# Editing an antibody Fv against holo-[acyl-carrier-protein] synthase

The target, holo-[acyl-carrier-protein] synthase: MKVIGIGIDVVEVDRIKSSVEEFSERFLNRVFTKSEQEYCHKQKMPELHLAARFAAKEAVAKAFGTGIGTELGWLDMEILRKESGEPEVQLRGDAKEYARQRRVKQIMVSLTHAKQYAAANAVILGT

The starting antibody Fv: VH: EVQLQQSGPELVKPGASVKISCKASGYTFTKSTMNWVKQSPEKSLEWIGEMFIKLPVVTYNQNFKAKATLTVDQSSSTAYMQLKSLTSEDSAVYYCARDTNFRITDDAFRIDVWGTGTTVTVSS VL: DIQMTQSPASLSASVGATVTITCRTSENVGNSIAWYQQRQGKSPQLLVYAASILADGVPSRFSGSGSGTQYSLKINSLQSEDVARYYCQHDSPNTVTFGGGTQLEIK

The predicted pose of the binder on its target:
């Protein structure tokens, strides 16, 4: 098992908050799955958790070396929580197939946020 | 007055790339999305993708995600679309088109301002 | 994907007539319908959004209606300046789809 790639991203929470305020469900539905939206809206300050998941998706795409686009769409990545509370990335559609082609075995992520910023990193492991 | 001024017509050879600009004026550029639309005689109007300017965030029609790349320069209020690996099927008029959601409670998608259009002709 | 069928493909009517253009969808799209007018050689212009709300500056002789899988654009008291191609449009979280268009001519 070897590291295929590493990615990191930092996003201003106010950019996410402004996009939600201006475009509401249209912005949310283009970037986040329903499960992600439901989880974040249960939290005291949903914008922090939305921003962290945004950063996580960007970090995963950077770790692949592709950015978000052809191989990895926003909705092809889902940032979940394990029962332990640990974050987990689930790929689907074209992204899942791309990961198989790259011989990916595991994608690890870590998320954090403060008042003004959210950040995430991702490490991709494979053979 | 709200305006979307696009770059001029392009005549290009098969296999080439082209980059179309769309300069916005008369409104707050970052409080909008920018859409791109292809108009061809065979398929009429086709949506290419949408950019939420402030972040930015781009979403693509699946049919165009390998063809088009959308970018933005917020400081110059200019959106761009690059088309690659051009074929005769890419010959069309391309529009940028904005959507400005005026209120948080109004989710209605609408393209209220269209650009001037850019004709791309791919020679055979 | 949602299929959209716009009809008729073309129509011709006299000045002063009332005409109706129809857009049918393969499934219920609620109010997620807009209508556009494109005069020859010009960019499209928004006429109606949210199925029935008239865009700013659009004459009241235009109206939109419909629900479920059938939507209509109606033009009362047709004028010569209404010669154009008309498109319906639907949006969803993943895509935006246009109808095939309707060419309107004056007899």
């Amino acid at each position: 098992m070897k590291v295929i790639g590493i990615g990191i991203d930092v996003v201003e929470v106010d950019r996410i908050k402004s996009s939600v305020e201006e475009f509401s469900e249209r912005f949310l539905n283009r970037v986040f799955t329903k499960s992600e939206q439901e989880y974040c809206h249960k939290q005291k300050m949903p914008e922090l958790h939305l921003a962290a998941r945004f950063a996580a998706k960007e970090a995963v795409a950077k770790a692949f070396g592709t950015g978000i686009g052809t191989e990895l769409g926003w909705l092809d990545m889902e940032i979940l929580r394990k029962e332990s509370g640990e974050p987990e990335v689930q790929l689907r559609g074209d992204a899942k197939e791309y990961a198989r082609q790259r011989r990916v075995k595991q994608i690890m992520v870590s998320l954090t946020h403060a008042k003004q910023y959210a950040a995430a990193n991702a490490v991709i492991l494979g053979t | 007055e709200v305006q979307l001024q696009q770059s001029g017509p392009e005549l290009v050879k098969p296999g080439a790339s082209v980059k179309i600009s769309c300069k916005a004026s008369g409104y707050t550029f970052t409080k909008s999305t920018m859409n791109w639309v292809k108009q061809s005689p065979e398929k009429s109007l086709e949506w290419i993708g949408e950019m939420f300017i402030k972040l930015p965030v781009v979403t693509y029609n699946q049919n165009f995600k390998a063809k088009a790349t959308l970018t933005v320069d917020q400081s110059s209020s200019t959106a761009y679309m690059q088309l690659k690996s051009l074929t005769s099927e890419d010959s069309a008029v391309y529009y940028c088109a904005r959507d400005t959601n005026f209120r948080i409670t109004d989710d209605a998608f609408r393209i209220d301002v269209w650009g001037t259009g850019t004709t791309v002709t791919v020679s055979s | 994907d949602i299929q959209m069928t716009q009809s008729p493909a073309s129509l011709s009517a006299s000045v002063g007539a009332t005409v109706t253009i129809t857009c049918r969808t393969s499934e219920n799209v609620g109010n997620s319908i807009a209508w556009y007018q494109q005069r020859q050689g010009k960019s499209p212009q928004l006429l109606v959004y949210a199925a029935s709300i008239l865009a700013d500056g659009v004459p009241s002789r235009f109206s939109g209606s419909g629900s479920g899988t059938q939507y209509s654009l109606k033009i009362n008291s047709l004028q010569s300046e209404d010669v154009a191609r008309y498109y319906c449009q639907h949006d969803s979280p993943n895509t935006v789809t246009f109808g095939g268009g309707t060419q309107l001519e004056i007899k």

Heavy-chain residues carry the prefix H:, light-chain residues carry L:, and target residues have none. Numbering runs sequentially along each chain and follows no antibody scheme. Nothing here was tested at the bench: the structures and the effects on binding all come from a model.

The site is mostly helical. It offers nonpolar side chains at F23, F27, V31, F54 and W74, alongside the positive R15, R26 and R30 and the negative E22, E25 and D94. The heavy chain makes most of the contacts, while CDR-L3 meets N29 and R30.

Each mutant is built on the working design, the best one so far, and compared with it. At first this is the starting Fv.

## H:F52W

H:F52, in CDR-H2, rests against F23, R26, F27 and R30. With tryptophan in its place, the Fv is predicted to bind more weakly.

The model cannot place this mutant reliably, so its contacts are unknown. The larger double ring may overfill a space that suits phenylalanine. The edit is dropped.

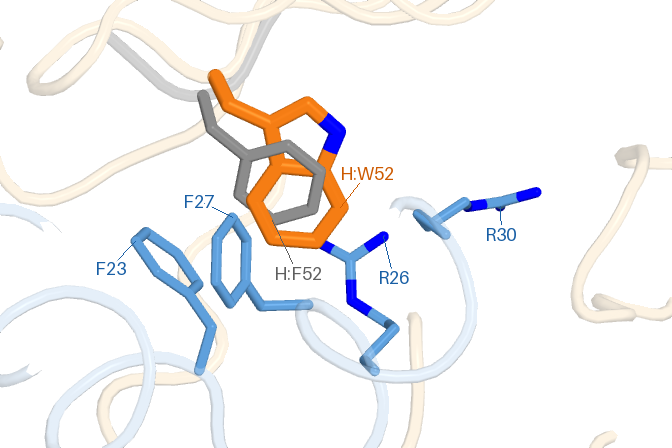
H:F52W beside F23, R26, F27 and R30, with the old side chain in gray, the new one in orange and target residues in blue. Throughout, dashed lines are the polar contacts of just the one model drawn; the text follows the consensus of the predictions, so the two can differ.

## H:F52L

This edit swaps the same ring, set among two phenylalanines and two arginines, for the smaller leucine. The modelled interaction gets weaker.

Again no dependable pose emerges. Leucine is hydrophobic but lacks a flat face to lay against rings and arginine side chains, so shape probably matters as well as size. H:F52 stays.

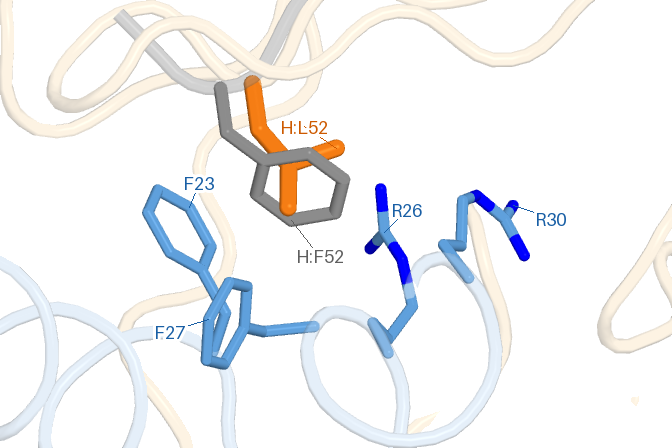
H:F52L with the target's F23, R26, F27 and R30.

## H:K31S and H:T33A

In CDR-H1, H:K31 lies against E22 and H:T33 against F23. Shortening both leaves predicted binding about the same.

H:A33 still meets F23, while H:S31 only grazes E22 and F23. Elsewhere, H:K54 forms a salt bridge with E22 and H:Q62 a hydrogen bond with D94. Either the original side chains add little or these new contacts compensate. Neither edit is kept.

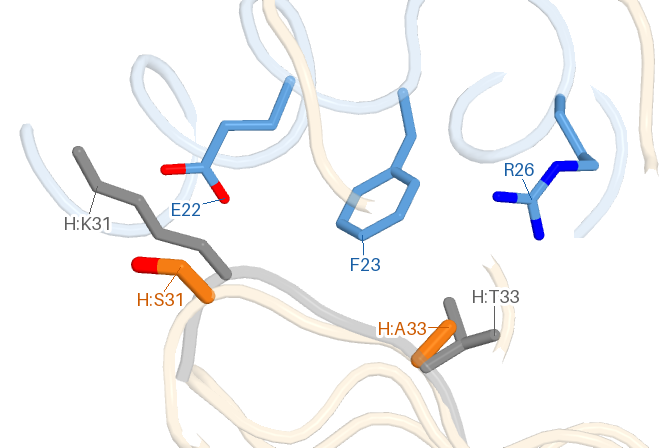
H:K31S and H:T33A near E22, F23 and R26.

## H:L55Y

H:L55, in CDR-H2, contacts R15 and F27, and its backbone hydrogen-bonds to R15. Tyrosine here is predicted to diminish binding.

The mutant's position on the target is uncertain. A long, rigid ring with a polar tip may fit poorly where leucine tucks in. The working design keeps leucine.

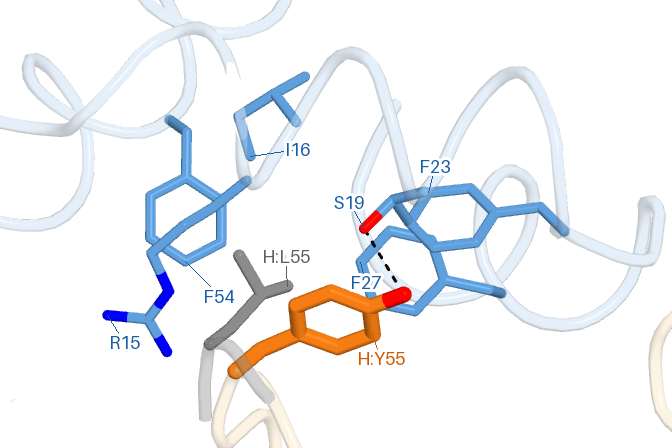
H:L55Y among R15, I16, S19, F23, F27 and F54.

## H:V57M

H:V57, also in CDR-H2, sits on a hydrophobic patch formed by V31, F54 and W74. By the model, the methionine mutant is about as likely to bind.

H:M57 keeps those neighbors and reaches F27, and H:N101 comes against E22. The patch seems to accept a longer nonpolar chain, whose flexibility may offset the added contact. Valine remains.

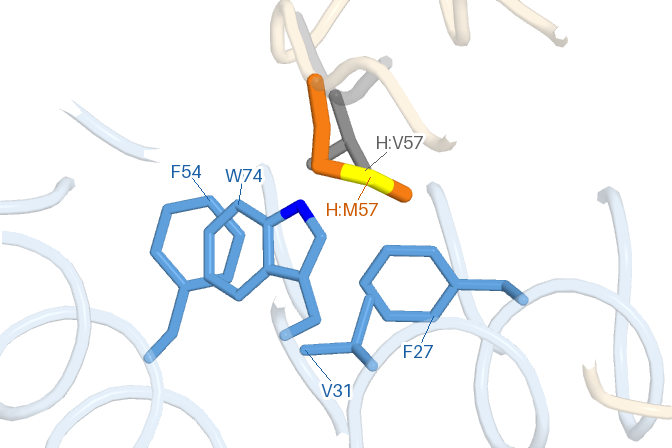
H:V57M with F27, V31, F54 and W74.

## H:K31R

H:K31 leans on E22, and arginine preserves its positive charge. The modelled interaction is essentially unchanged.

H:R31 makes a salt bridge with E22, as does H:K54. Such pairs often yield little near solvent, since each charge gives up favorable contact with water. Together with the earlier serine mutant, this suggests a tolerant position. The edit is set aside.

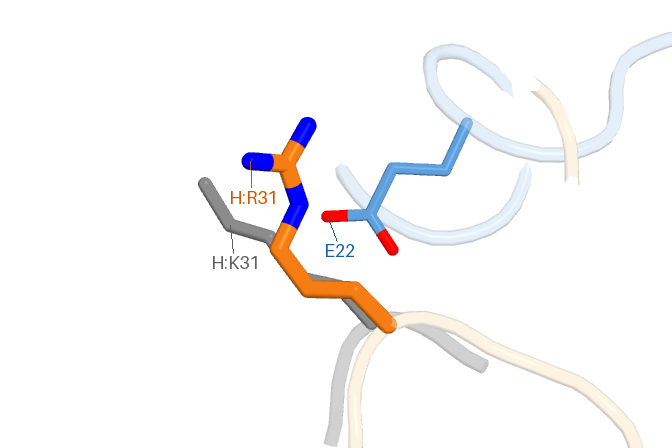
H:K31R next to E22.

## H:F109Q

H:F109, in CDR-H3, lies along R26. Replacing it with the polar glutamine brings no clear predicted gain or loss.

H:Q109 also lies along R26, and the H:K54 salt bridge to E22 and the H:Q62 hydrogen bond to D94 reappear. This contact apparently does not require an aromatic ring. The working design is unchanged.

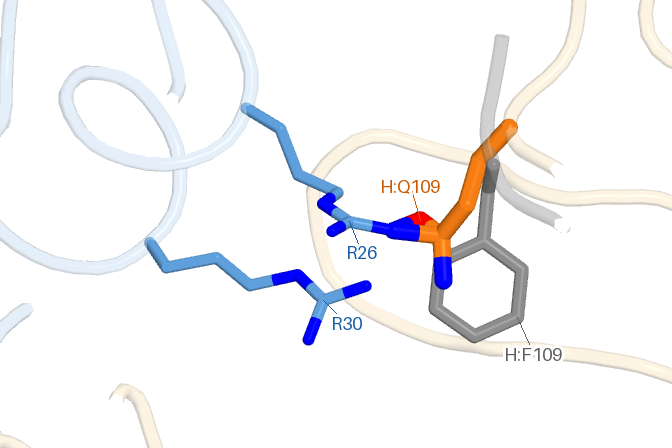
H:F109Q near R26 and R30.

## H:L55P

Proline now replaces the leucine that touches R15 and F27 and bonds to R15 through its backbone. The result is a predicted loss.

H:P55 contacts R15, F27 and F54, but the backbone bond to R15 disappears, as does the one from H:V58 to W74. New hydrogen bonds, from H:T33 to R26 and from the H:K54 backbone to S19, do not make up the difference. Proline probably reshapes the loop. Like tyrosine, it is more rigid than leucine and may adapt less well to this spot, and it too is discarded.

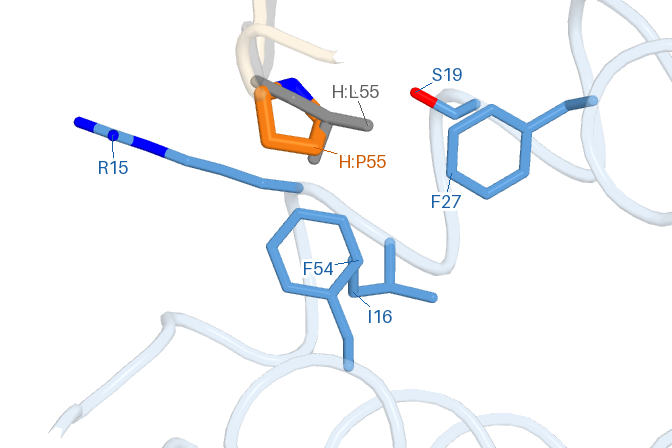
H:L55P with R15, I16, S19, F27 and F54.

## H:R103S and H:D107N

In CDR-H3, H:R103 only brushes E22, while H:D107 sits close to E25, which shares its negative charge. The double mutant is predicted to bind more tightly.

H:S103 has no lasting contact with the target, and H:N107 forms a backbone hydrogen bond with R26. New packing joins H:K54 to F23, H:L55 to S19 and H:F102 to R26. Relief of repulsion from E25 is a plausible reason, since asparagine keeps aspartate's shape without its charge. Neither edit was tried alone, however, so the credit cannot be divided. Both enter the working design.

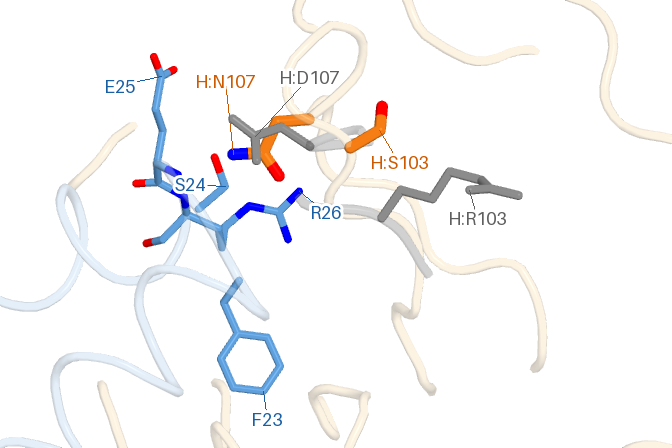
H:R103S and H:D107N near F23, S24, E25 and R26.

## H:F52Y and H:I53V

H:F52 still nestles among F23, R26, F27 and R30, and its neighbor H:I53 makes only glancing contact with F23. Changing the pair is predicted to diminish binding sharply.

No trustworthy pose is available. Burying tyrosine's hydroxyl could be costly, which would fit the earlier sensitivity at this position, but H:I53V may contribute too. Both edits are rejected.

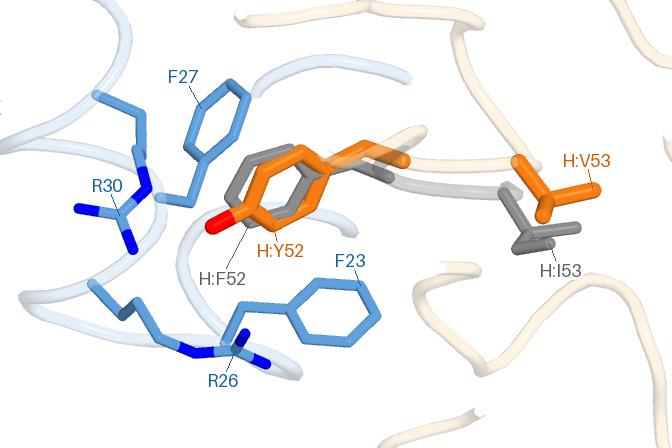
H:F52Y and H:I53V with F23, R26, F27 and R30.

## H:S32I and H:T33V

H:S32 lies at the fringe of F23, and H:T33 rests on it. With both made more hydrophobic, the Fv is less likely to bind, by the model.

H:I32 remains marginal, while H:V33 contacts F23 and R26. H:E50 gains packing with R30, and H:K54 gains a hydrogen bond to S18 and a salt bridge to E22. Packing is lost between H:K31 and E22, H:K54 and F23, and H:L55 and S19. The edits may nudge the neighboring loops out of place, though these mixed changes single out no cause. The pair is not carried forward.

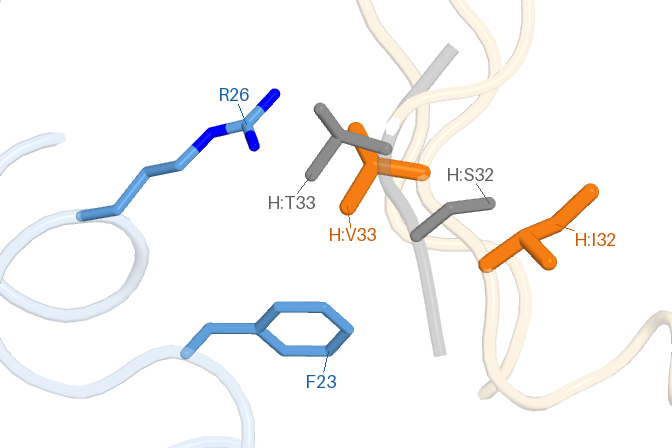
H:S32I and H:T33V beside F23 and R26.

## H:I104K

H:I104, in CDR-H3, just skims S24 in the working design. With lysine there, the modelled interaction gets stronger.

H:K104 forms no steady target contact. H:L55 picks up F23, and H:Y60 loses its contact with G69, neither of which clearly explains the result. Lysine may suit an exposed position better than isoleucine, or be drawn loosely toward the acidic E21, E22 and E25. The edit joins the working design.

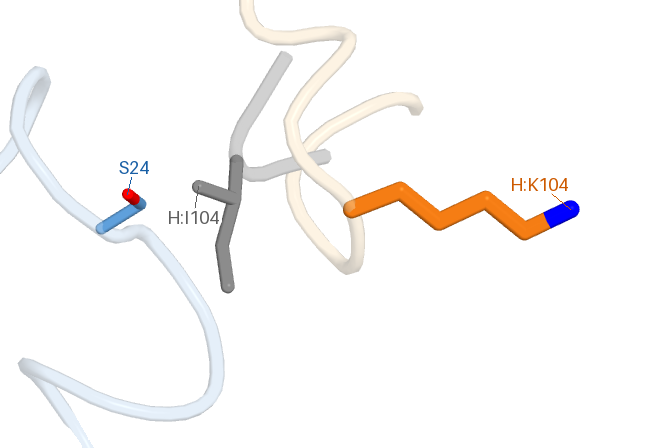
H:I104K near S24.

## H:F52K

This edit puts lysine in place of the ring that meets F23, R26, F27 and R30. The mutant is predicted to bind far more weakly.

The model finds no convincing placement for it. Lysine removes the ring and would bring a positive charge close to two arginines. Across all the replacements, the simplest inference is that this pocket favors the size, flatness and nonpolar character of phenylalanine, which is retained.

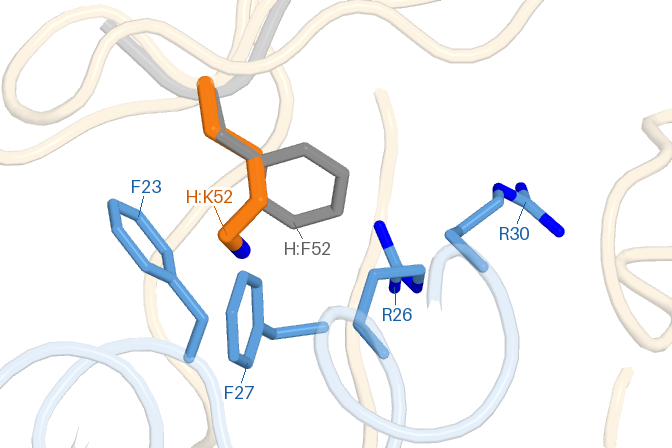
H:F52K laid onto the working design's pose, with F23, R26, F27 and R30.

## H:D99L

H:D99, in CDR-H3, forms a salt bridge with R26. Exchanging it for leucine is predicted to boost binding.

H:L99 lies against R26 instead. H:L55 gains packing with R15 and I16, and H:K54 forms a salt bridge with E22. Packing is lost between H:K31 and E22, H:E50 and R26, and H:K54 and F23. R26 has other acidic partners in H:E50 and L:D91, so the aspartate may have cost more to bury than it returned. Leucine can cover the arginine's nonpolar stem without that cost. The edit is kept.

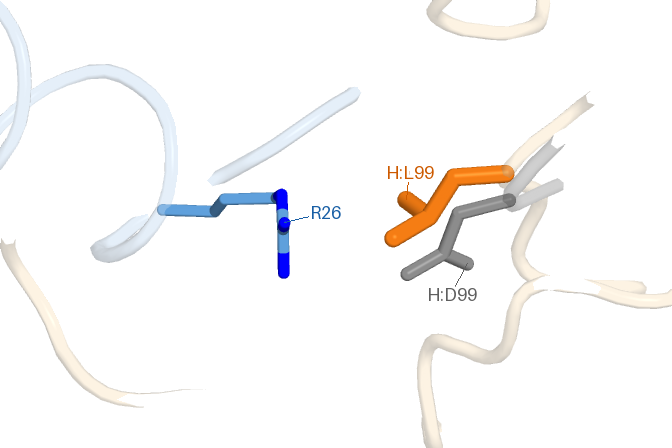
H:D99L against R26.

## The resulting design

The best design overall carries H:D99L, H:R103S, H:I104K and H:D107N, all in CDR-H3. It is predicted to bind far more tightly than the starting Fv, and the model is confident in its interface.

Its sequence: VH: EVQLQQSGPELVKPGASVKISCKASGYTFTKSTMNWVKQSPEKSLEWIGEMFIKLPVVTYNQNFKAKATLTVDQSSSTAYMQLKSLTSEDSAVYYCARLTNFSKTDNAFRIDVWGTGTTVTVSS VL: DIQMTQSPASLSASVGATVTITCRTSENVGNSIAWYQQRQGKSPQLLVYAASILADGVPSRFSGSGSGTQYSLKINSLQSEDVARYYCQHDSPNTVTFGGGTQLEIK

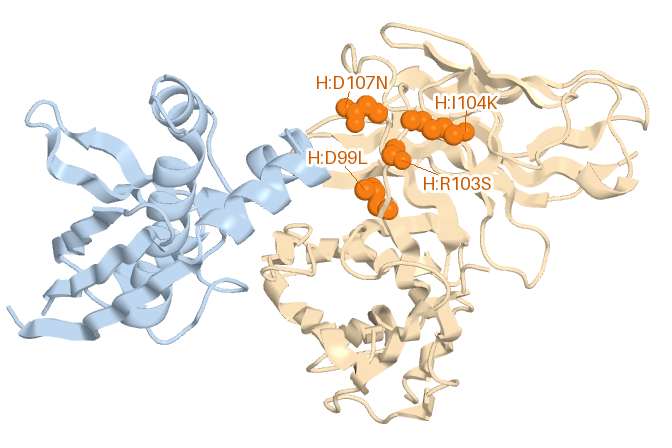
The final complex, with the target in pale blue, the Fv in pale orange and the side chains that differ from the start as orange spheres.

## What this target wants from a binder

The predictions favor a nonpolar core supplied by CDR-H2. It has phenylalanine at H:52 against F23, R26, F27 and R30, and leucine at H:55 against R15, I16, F27 and F54. Valine or methionine at H:57 covers V31, F54 and W74.

Polar contacts, not tested by direct edits, surround that core. H:E50 pairs with R26 and R30, L:D91 with R26, H:K54 with E22, and H:K65 with D94. Backbone hydrogen bonds link H:V58 to W74, and L:S92 and L:P93 to R30.

In CDR-H3, the model prefers leucine to aspartate at H:99, lysine to isoleucine at H:104, and the neutral pair H:S103 and H:N107. H:31 and H:109 appear tolerant.

The predictions argue against replacing H:F52, placing tyrosine or proline at H:55, and making H:32 and H:33 more hydrophobic together. An acid facing E25 is probably best avoided as well. A salt bridge is no guarantee of a predicted gain: adding one at H:31 changes little, while trading one for packing at H:99 helps.